The target is a PadR family transcriptional regulator from Cellulosimicrobium cellulans.

Target sequence: MRFDERLDRELLRGVLPLCVLAVVAAHGPTYGYAITRELADGGLGAVKGGTLYPLLQRLEDDGLVTTTWQQGDRGPSRRYYAVTDTGREALASAASRWDELTSAATGIVAAGLTGRGPLDSLSDDLLPDHAGDATVSLPTSPHGRTAS

Starting minibinder sequence: SEPPIDHDEVVMFLDLYIEDEDDPETKRELREIKAALIRAFEEGDGEAFREAVRRFDEAKRRIERRRQ

Predicted starting complex, target first:
Amino acid sequence: MRFDERLDRELLRGVLPLCVLAVVAAHGPTYGYAITRELADGGLGAVKGGTLYPLLQRLEDDGLVTTTWQQGDRGPSRRYYAVTDTGREALASAASRWDELTSAATGIVAAGLTGRGPLDSLSDDLLPDHAGDATVSLPTSPHGRTAS
Amino acid sequence: SEPPIDHDEVVMFLDLYIEDEDDPETKRELREIKAALIRAFEEGDGEAFREAVRRFDEAKRRIERRRQ
Repeated sequence: MRFDERLDRELLRGVLPLCVLAVVAAHGPTYGYAITRELADGGLGAVKGGTLYPLLQRLEDDGLVTTTWQQGDRGPSRRYYAVTDTGREALASAASRWDELTSAATGIVAAGLTGRGPLDSLSDDLLPDHAGDATVSLPTSPHGRTAS
Repeated sequence: SEPPIDHDEVVMFLDLYIEDEDDPETKRELREIKAALIRAFEEGDGEAFREAVRRFDEAKRRIERRRQ
């Protein structure tokens, strides 16, 4: 499996509990197909039942959502999910932590995409013979490793 | 007694089996079960619904045995 395919699956798995809780909070009372439709419309693709339903069970077990049934015990049934007050609090907290994590990760990724860290922009010409680094007198453009 | 069966969950799992199935006859059987589930739900027919769920359970067992 390719790196980007594995990464996509790992990222989805990490964020999906937050997104499912958010969909239930925004659209509740709601049901399985409606949840999958909202996730797909939001760009998360087709989430499978084998992923969605254990997650919904965990949210219910943790008290973050509650369920009701349409059409009773003997007829065809549809389970509806609604967020609880505890679930709303958990959503707000998790959204805040997600913002912090993604901001930090974005900064790290950006450094990797430029190929340069702060010390790479400080050339060797500002340090004593043995240290190999430079001070911050440079303009915004980094010097090459050999000063070209 | 038994807890209610969620129509959406059953149909979503059935769709997984249809998508993954390569045998055309089994794929057709699963699609017929899906049509029966949807019709039973739309009509509020509890007996037809339970029958379609039982048919799916039987088909699942056959598919799982074949894959082992």

Every structure and effect described here comes from a prediction model, and no binding was measured.

The first mutant combines D8→P and E9→R in the binder's first helix with F49→D in its third. D8 hydrogen-bonds to the backbone of target G32 and Y33 and forms a salt bridge with R78, while E9 lies against target Y53 and F49 against target P76. Is this a poorer predicted binder than the parent, meaning the best design so far?

Yes, far poorer, and the model cannot place it reliably. A helix-disrupting proline, a reversed charge and a lost aromatic ring could each contribute.

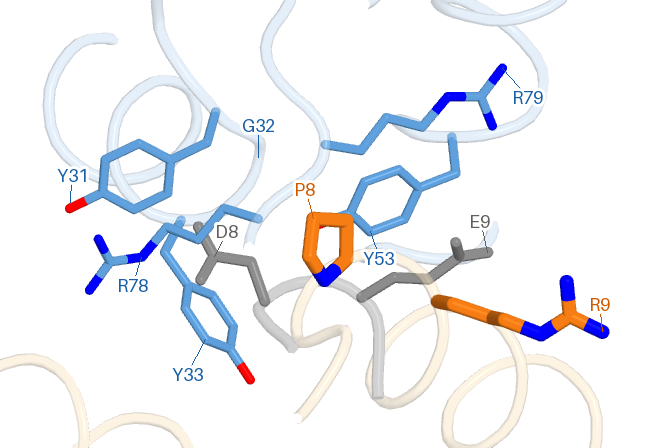
D8→P and E9→R near target G32, Y33, Y53 and R78, with old side chains gray, new ones orange and target residues blue. Each close-up shows one of several predicted models, with close polar atoms joined by dashes; only those that persist from model to model count as bonds in the text.

Binder M12, in the first helix, touches target Y33, T36, G49, L52 and Y53. Does M12→L gain or lose predicted affinity?

Neither; it is about conserved, and the parent stays. Leucine still meets target Y33, T36 and Y53, which may suffice, although binder D8 loses its hydrogen bonds to the target backbone.

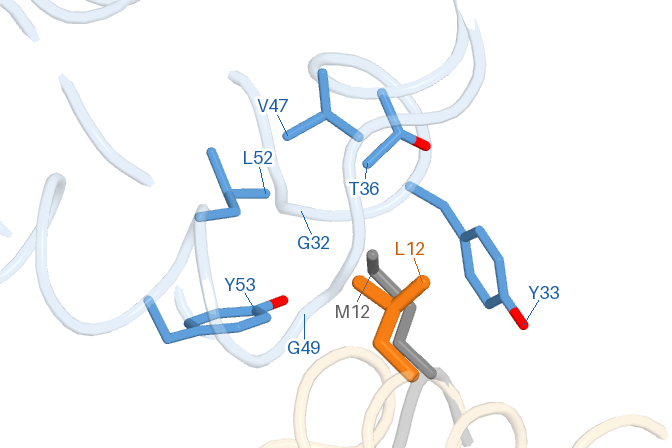
M12→L among target Y33, T36, G49, L52 and Y53.

F49→Y adds a hydroxyl to the binder ring resting on target P76. What is the predicted effect on binding?

Negative, so the parent stays. No dependable placement emerges, leaving no contacts to explain the result.

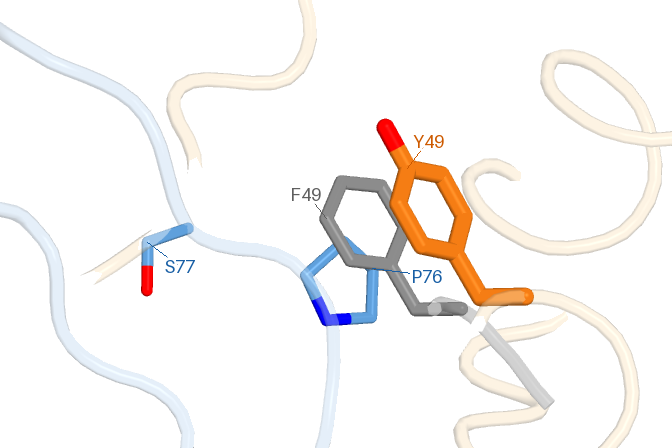
F49→Y beside target P76 and S77.

Consider E9→M, F13→M and E51→A together. Binder E9 touches target Y53 and hydrogen-bonds to it through its own backbone, F13 covers target G49, G50 and Y53, and E51, in the third helix, has no lasting contact. Does the modelled complex tighten or loosen?

It loosens, and the mutant is dropped. M9 touches the target tyrosine without the hydrogen bond, and neither M13 nor A51 engages the target. The losses at 9 and 13 are plausible causes, but cannot be separated.

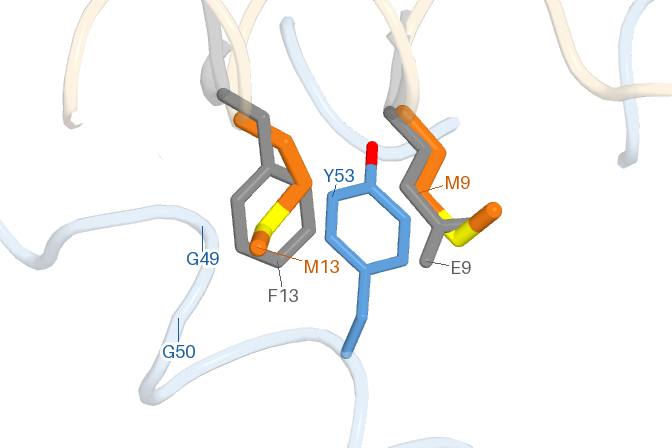
F13→M and E9→M near target G49, G50 and Y53.

L16→V shortens a first-helix side chain that leans on target K48. Is this mutant a poorer predicted binder than the parent?

No, it is roughly equivalent, and L16 stays. Valine still reaches the target lysine, suggesting that leucine's extra bulk adds little.

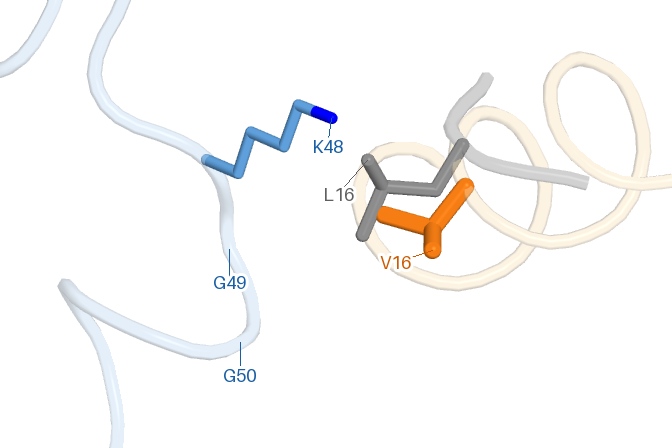
L16→V beside target K48, G49 and G50.

Binder P4, in the opening loop, rests on target W69, F13 covers target G49, G50 and Y53, and R50, in the third helix, grazes target R74. With P4→I, F13→M and R50→Y, does predicted affinity rise or fall?

It falls, leaving the parent in place. I4 keeps the tryptophan contact, but M13 and Y50 find no stable partner. Losing the F13 ring may again matter, though it is not tested alone.

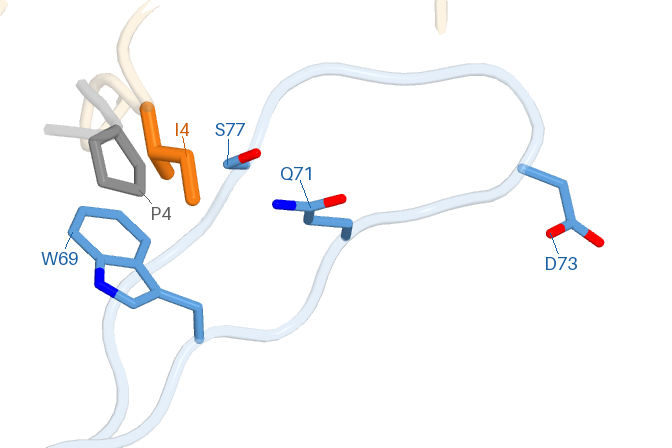
P4→I near target W69, Q71 and S77.

Take H7→Y and D20→E in the first helix, along with F49→Y. Binder H7 pairs backbone to backbone with target S77, D20 has no lasting contact, and F49 rests on target P76. What is the predicted effect on binding?

Positive, and all three replacements enter the parent. Y7 and Y49 keep the old contacts, and E20 remains unengaged. Binder D8 gains contact with target Y31 but loses its hydrogen bond to G32. These shifts do not clearly explain the gain. Since F49→Y alone was unfavorable, its companions probably matter.

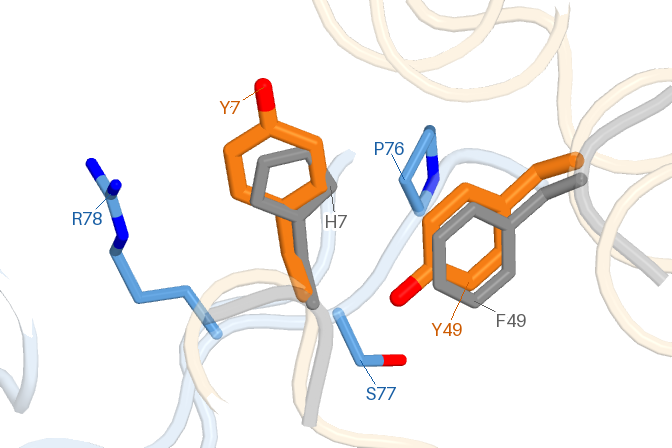
H7→Y and F49→Y alongside target P76, S77 and R78.

Binder D6, in the opening loop, touches target W69 and R79 and hydrogen-bonds to the R79 backbone. F41, in the second helix, meets target P76 and R78, and Y49 also meets P76. Do D6→S, F41→Y and Y49→M tighten or loosen the modelled complex?

They loosen it greatly and are discarded. The model finds no convincing arrangement. All three positions face the same pair of target strands, so that patch may be sensitive to change.

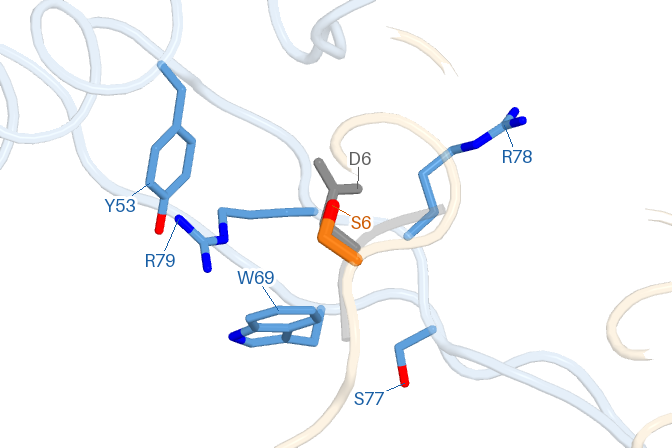
D6→S near target W69, S77, R78 and R79.

In the current parent, binder L16 only brushes target K48. Is the L16→Q mutant predicted to bind more poorly?

No, it is predicted to bind better and becomes the parent. Q16 lies along target K48 and hydrogen-bonds to the backbone of G50. Glutamine's amide can make a bond that neither leucine nor valine can, which likely explains the gain.

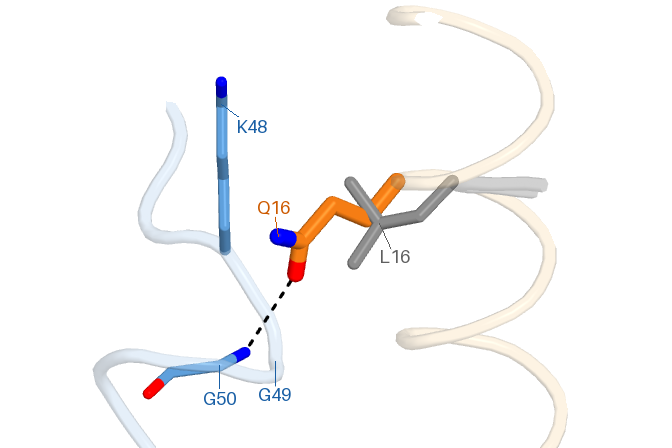
L16→Q beside target K48, G49 and G50.

Binder V11, in the first helix, began against target Y33 but now has no consistent contact. Does V11→G gain or lose predicted affinity?

It gains, and G11 is carried forward. Its backbone hydrogen-bonds to target Y33, and binder Y7, D8 and M12 all gain contact with that ring. Glycine usually destabilizes a helix, but here removing the side chain seems to open a recess for the target tyrosine.

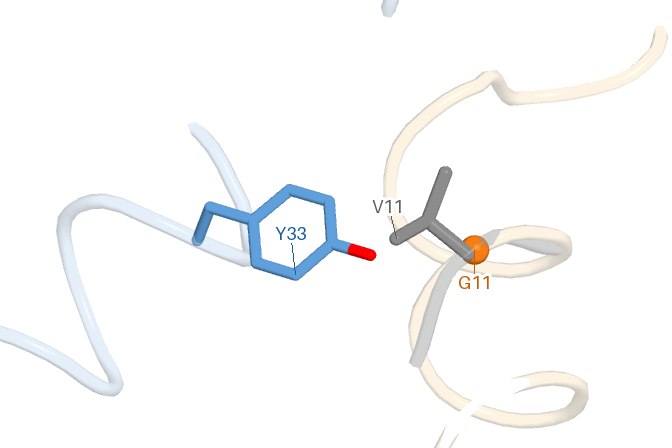
V11→G next to target Y33.

Binder Y7 now touches target Y33 as well as pairing with the S77 backbone. What does Y7→W do to predicted binding?

The effect is strongly negative, so Y7 stays. W7 keeps both interactions and adds target P76. However, binder F41 loses target R78, and binder Y49 and R50 lose hydrogen bonds they had acquired to the backbone of target S77 and R74. The larger ring may crowd its neighbors off the target.

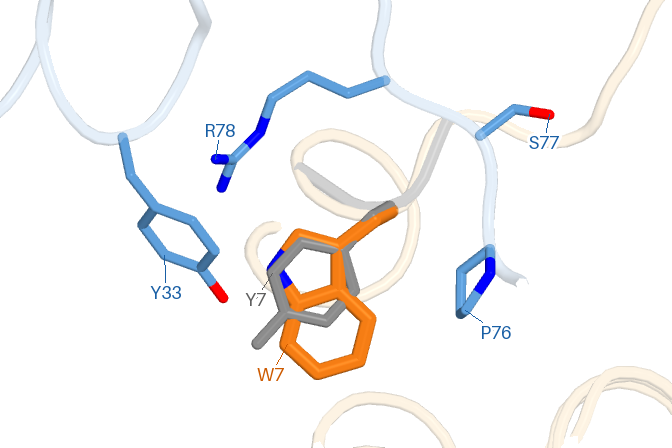
Y7→W among target Y33, P76, S77 and R78.

Another mutant carries Y7→N, G44→W and Y49→M. Binder Y7 meets target Y33 and S77, G44 skims target P76 from the loop after the second helix, and Y49 touches P76 and hydrogen-bonds to S77. Is the modelled complex tighter or looser?

Much looser, and the parent stands. W44 reaches target G75 and P76, and M49 retains P76. But N7 misses target Y33, and the hydrogen bonds from binder positions 49 and 50 disappear. The added bulk apparently cannot offset these losses, though no single replacement can be blamed.

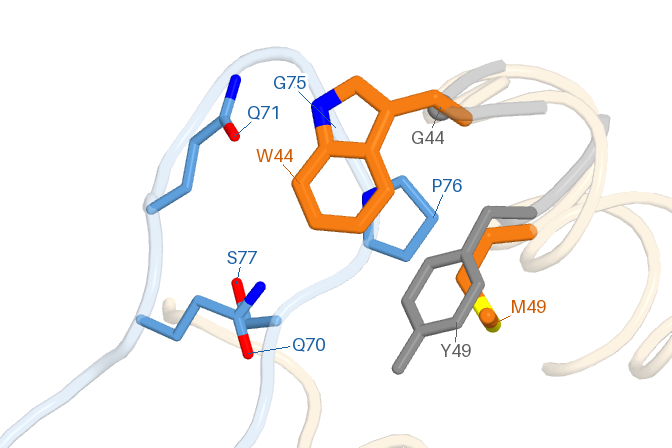
G44→W and Y49→M near target G75, P76 and S77.

Binder D8 sits against target Y31, G32 and Y33, hydrogen-bonds to the Y33 backbone and pairs with R78. A40, in the second helix, and D45, in the following loop, lightly touch target P76. Do D8→N, A40→R and D45→S make a poorer predicted binder?

Yes, much poorer, and none is kept. R40 and S45 stay peripheral, while N8 preserves everything except the salt bridge. That lost charge pair is a likely cause. All three replacements also make the binder more positive near an arginine-rich target surface.

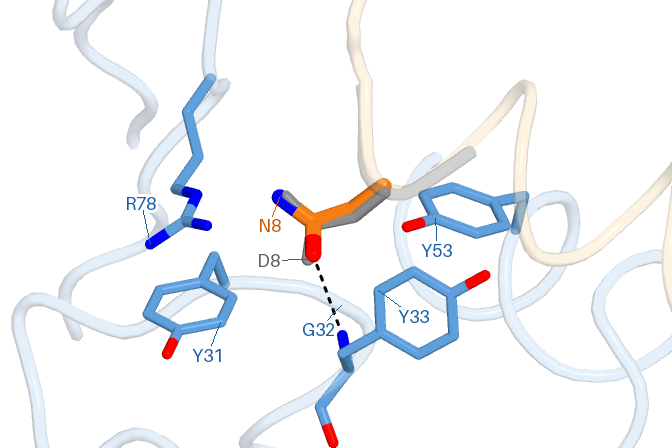
D8→N among target Y31, G32, Y33 and R78.

Binder R50 hydrogen-bonds to the backbone of target R74, in a loop. Does R50→L raise or lower predicted affinity?

It lowers it sharply, so R50 remains. Leucine holds no contact and the binder shifts, with D6 losing its packing against target R79 and Q16 losing target K48 and G50. The arginine's bond, which leucine's side chain cannot make, may help fix the whole binder's orientation.

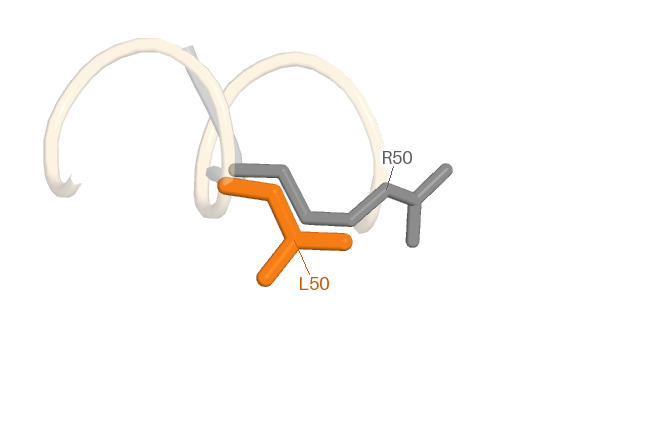
R50→L with the old binder superimposed on the new pose and no target residue near enough to draw.

Y7→K puts a flexible, charged side chain in place of the binder ring that touches target Y33. What is the predicted effect on binding?

Strongly negative, and the parent is unchanged. K7 keeps the backbone pairing with target S77 but leaves Y33 for P76 and R78. Repulsion from that arginine probably adds to the cost of losing the ring. Binder D8 also loses its hydrogen bond to target Y33.

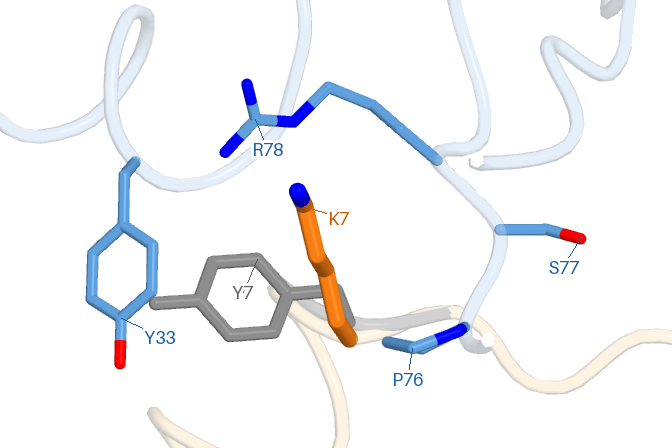
Y7→K near target Y33, P76, S77 and R78.

Binder E9 still lies against target Y53, with its backbone hydrogen-bonded to that residue. In the model, does E9→I tighten or loosen the complex?

It loosens it, so E9 stays. I9 touches target Y53 without the hydrogen bond, and binder F13 loses that ring. Isoleucine branches close to the backbone and may hinder the tyrosine's approach.

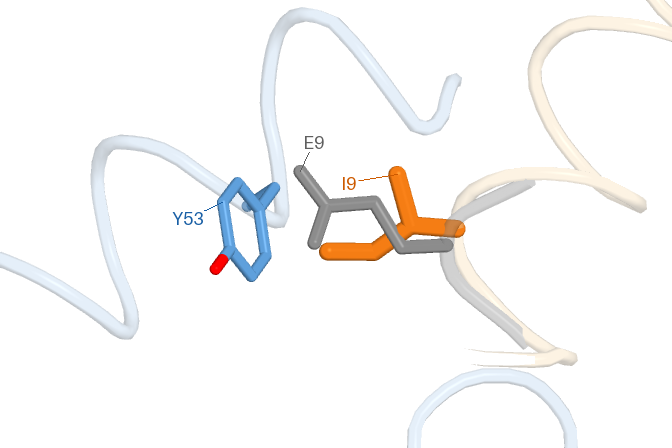
E9→I against target Y53.

Now E9→M, M12→L and F13→M come together in the first helix. Binder E9 and F13 both touch target Y53, and F13 also covers G49 and G50. M12 meets target Y33, T36, G49, L52 and Y53, with a backbone hydrogen bond to Y33. Is this a poorer predicted binder than the parent?

No, a better one, and all three are kept. M9 retains both the contact and the hydrogen bond with target Y53. L12 touches target G32, Y33, T36 and Y53, while M13 covers G49 and G50. Earlier mutants containing these replacements were neutral or worse, so the gain probably depends on their combination or on the changed parent. The contacts alone do not explain it.

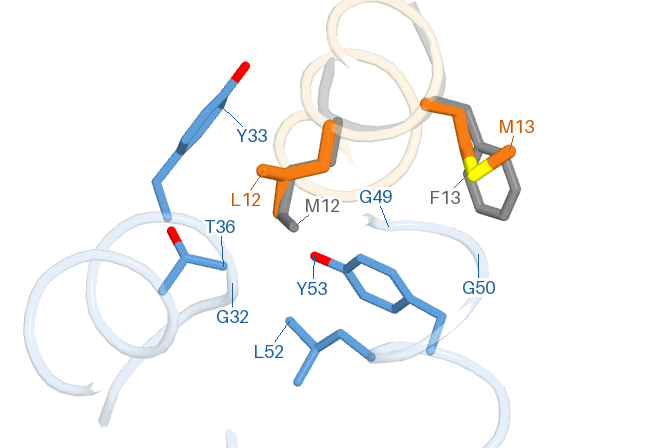
M12→L and F13→M among target Y33, T36, G49, G50 and Y53.

This last mutant is the best design overall, with a confidently modelled interface and far better predicted binding than the start. It carries H7→Y, E9→M, V11→G, M12→L, F13→M, L16→Q, D20→E and F49→Y.

Final sequence: SEPPIDYDMVGLMLDQYIEEEDDPETKRELREIKAALIRAFEEGDGEAYREAVRRFDEAKRRIERRRQ

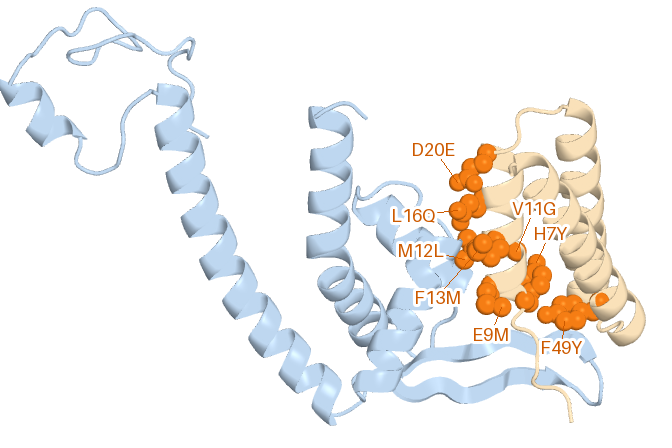
The final complex, with the target pale blue, the binder pale orange and side chains that differ from the start as orange spheres.

The predictions favor a first helix that fits closely around target Y33 and Y53. That means tyrosine at binder position 7, room left by glycine at 11, and an unbranched residue at 9 whose backbone can bond to Y53. Hydrophobic side chains suit 12 and 13, with leucine and methionine favored alongside M9.

Polar contacts flank this core. The favored binder has aspartate at 8 for target R78 and glutamine at 16 for the G50 backbone. In the final model, binder D15 also hydrogen-bonds to target Y33, and E20 forms a salt bridge with K48. Along the target's strands and nearby loop, binder P4 and D6 meet W69, the rings of F41 and Y49 cover P76, and D6, Y7, Y49 and R50 bond to the target backbone.

The predictions disfavor tryptophan or lysine at 7, isoleucine at 9 and leucine at 50. Less certainly, they argue against removing the charge at 8 or the ring at 49. New contacts that cost the binder its hydrogen bonds to the target backbone are a poor trade in these models.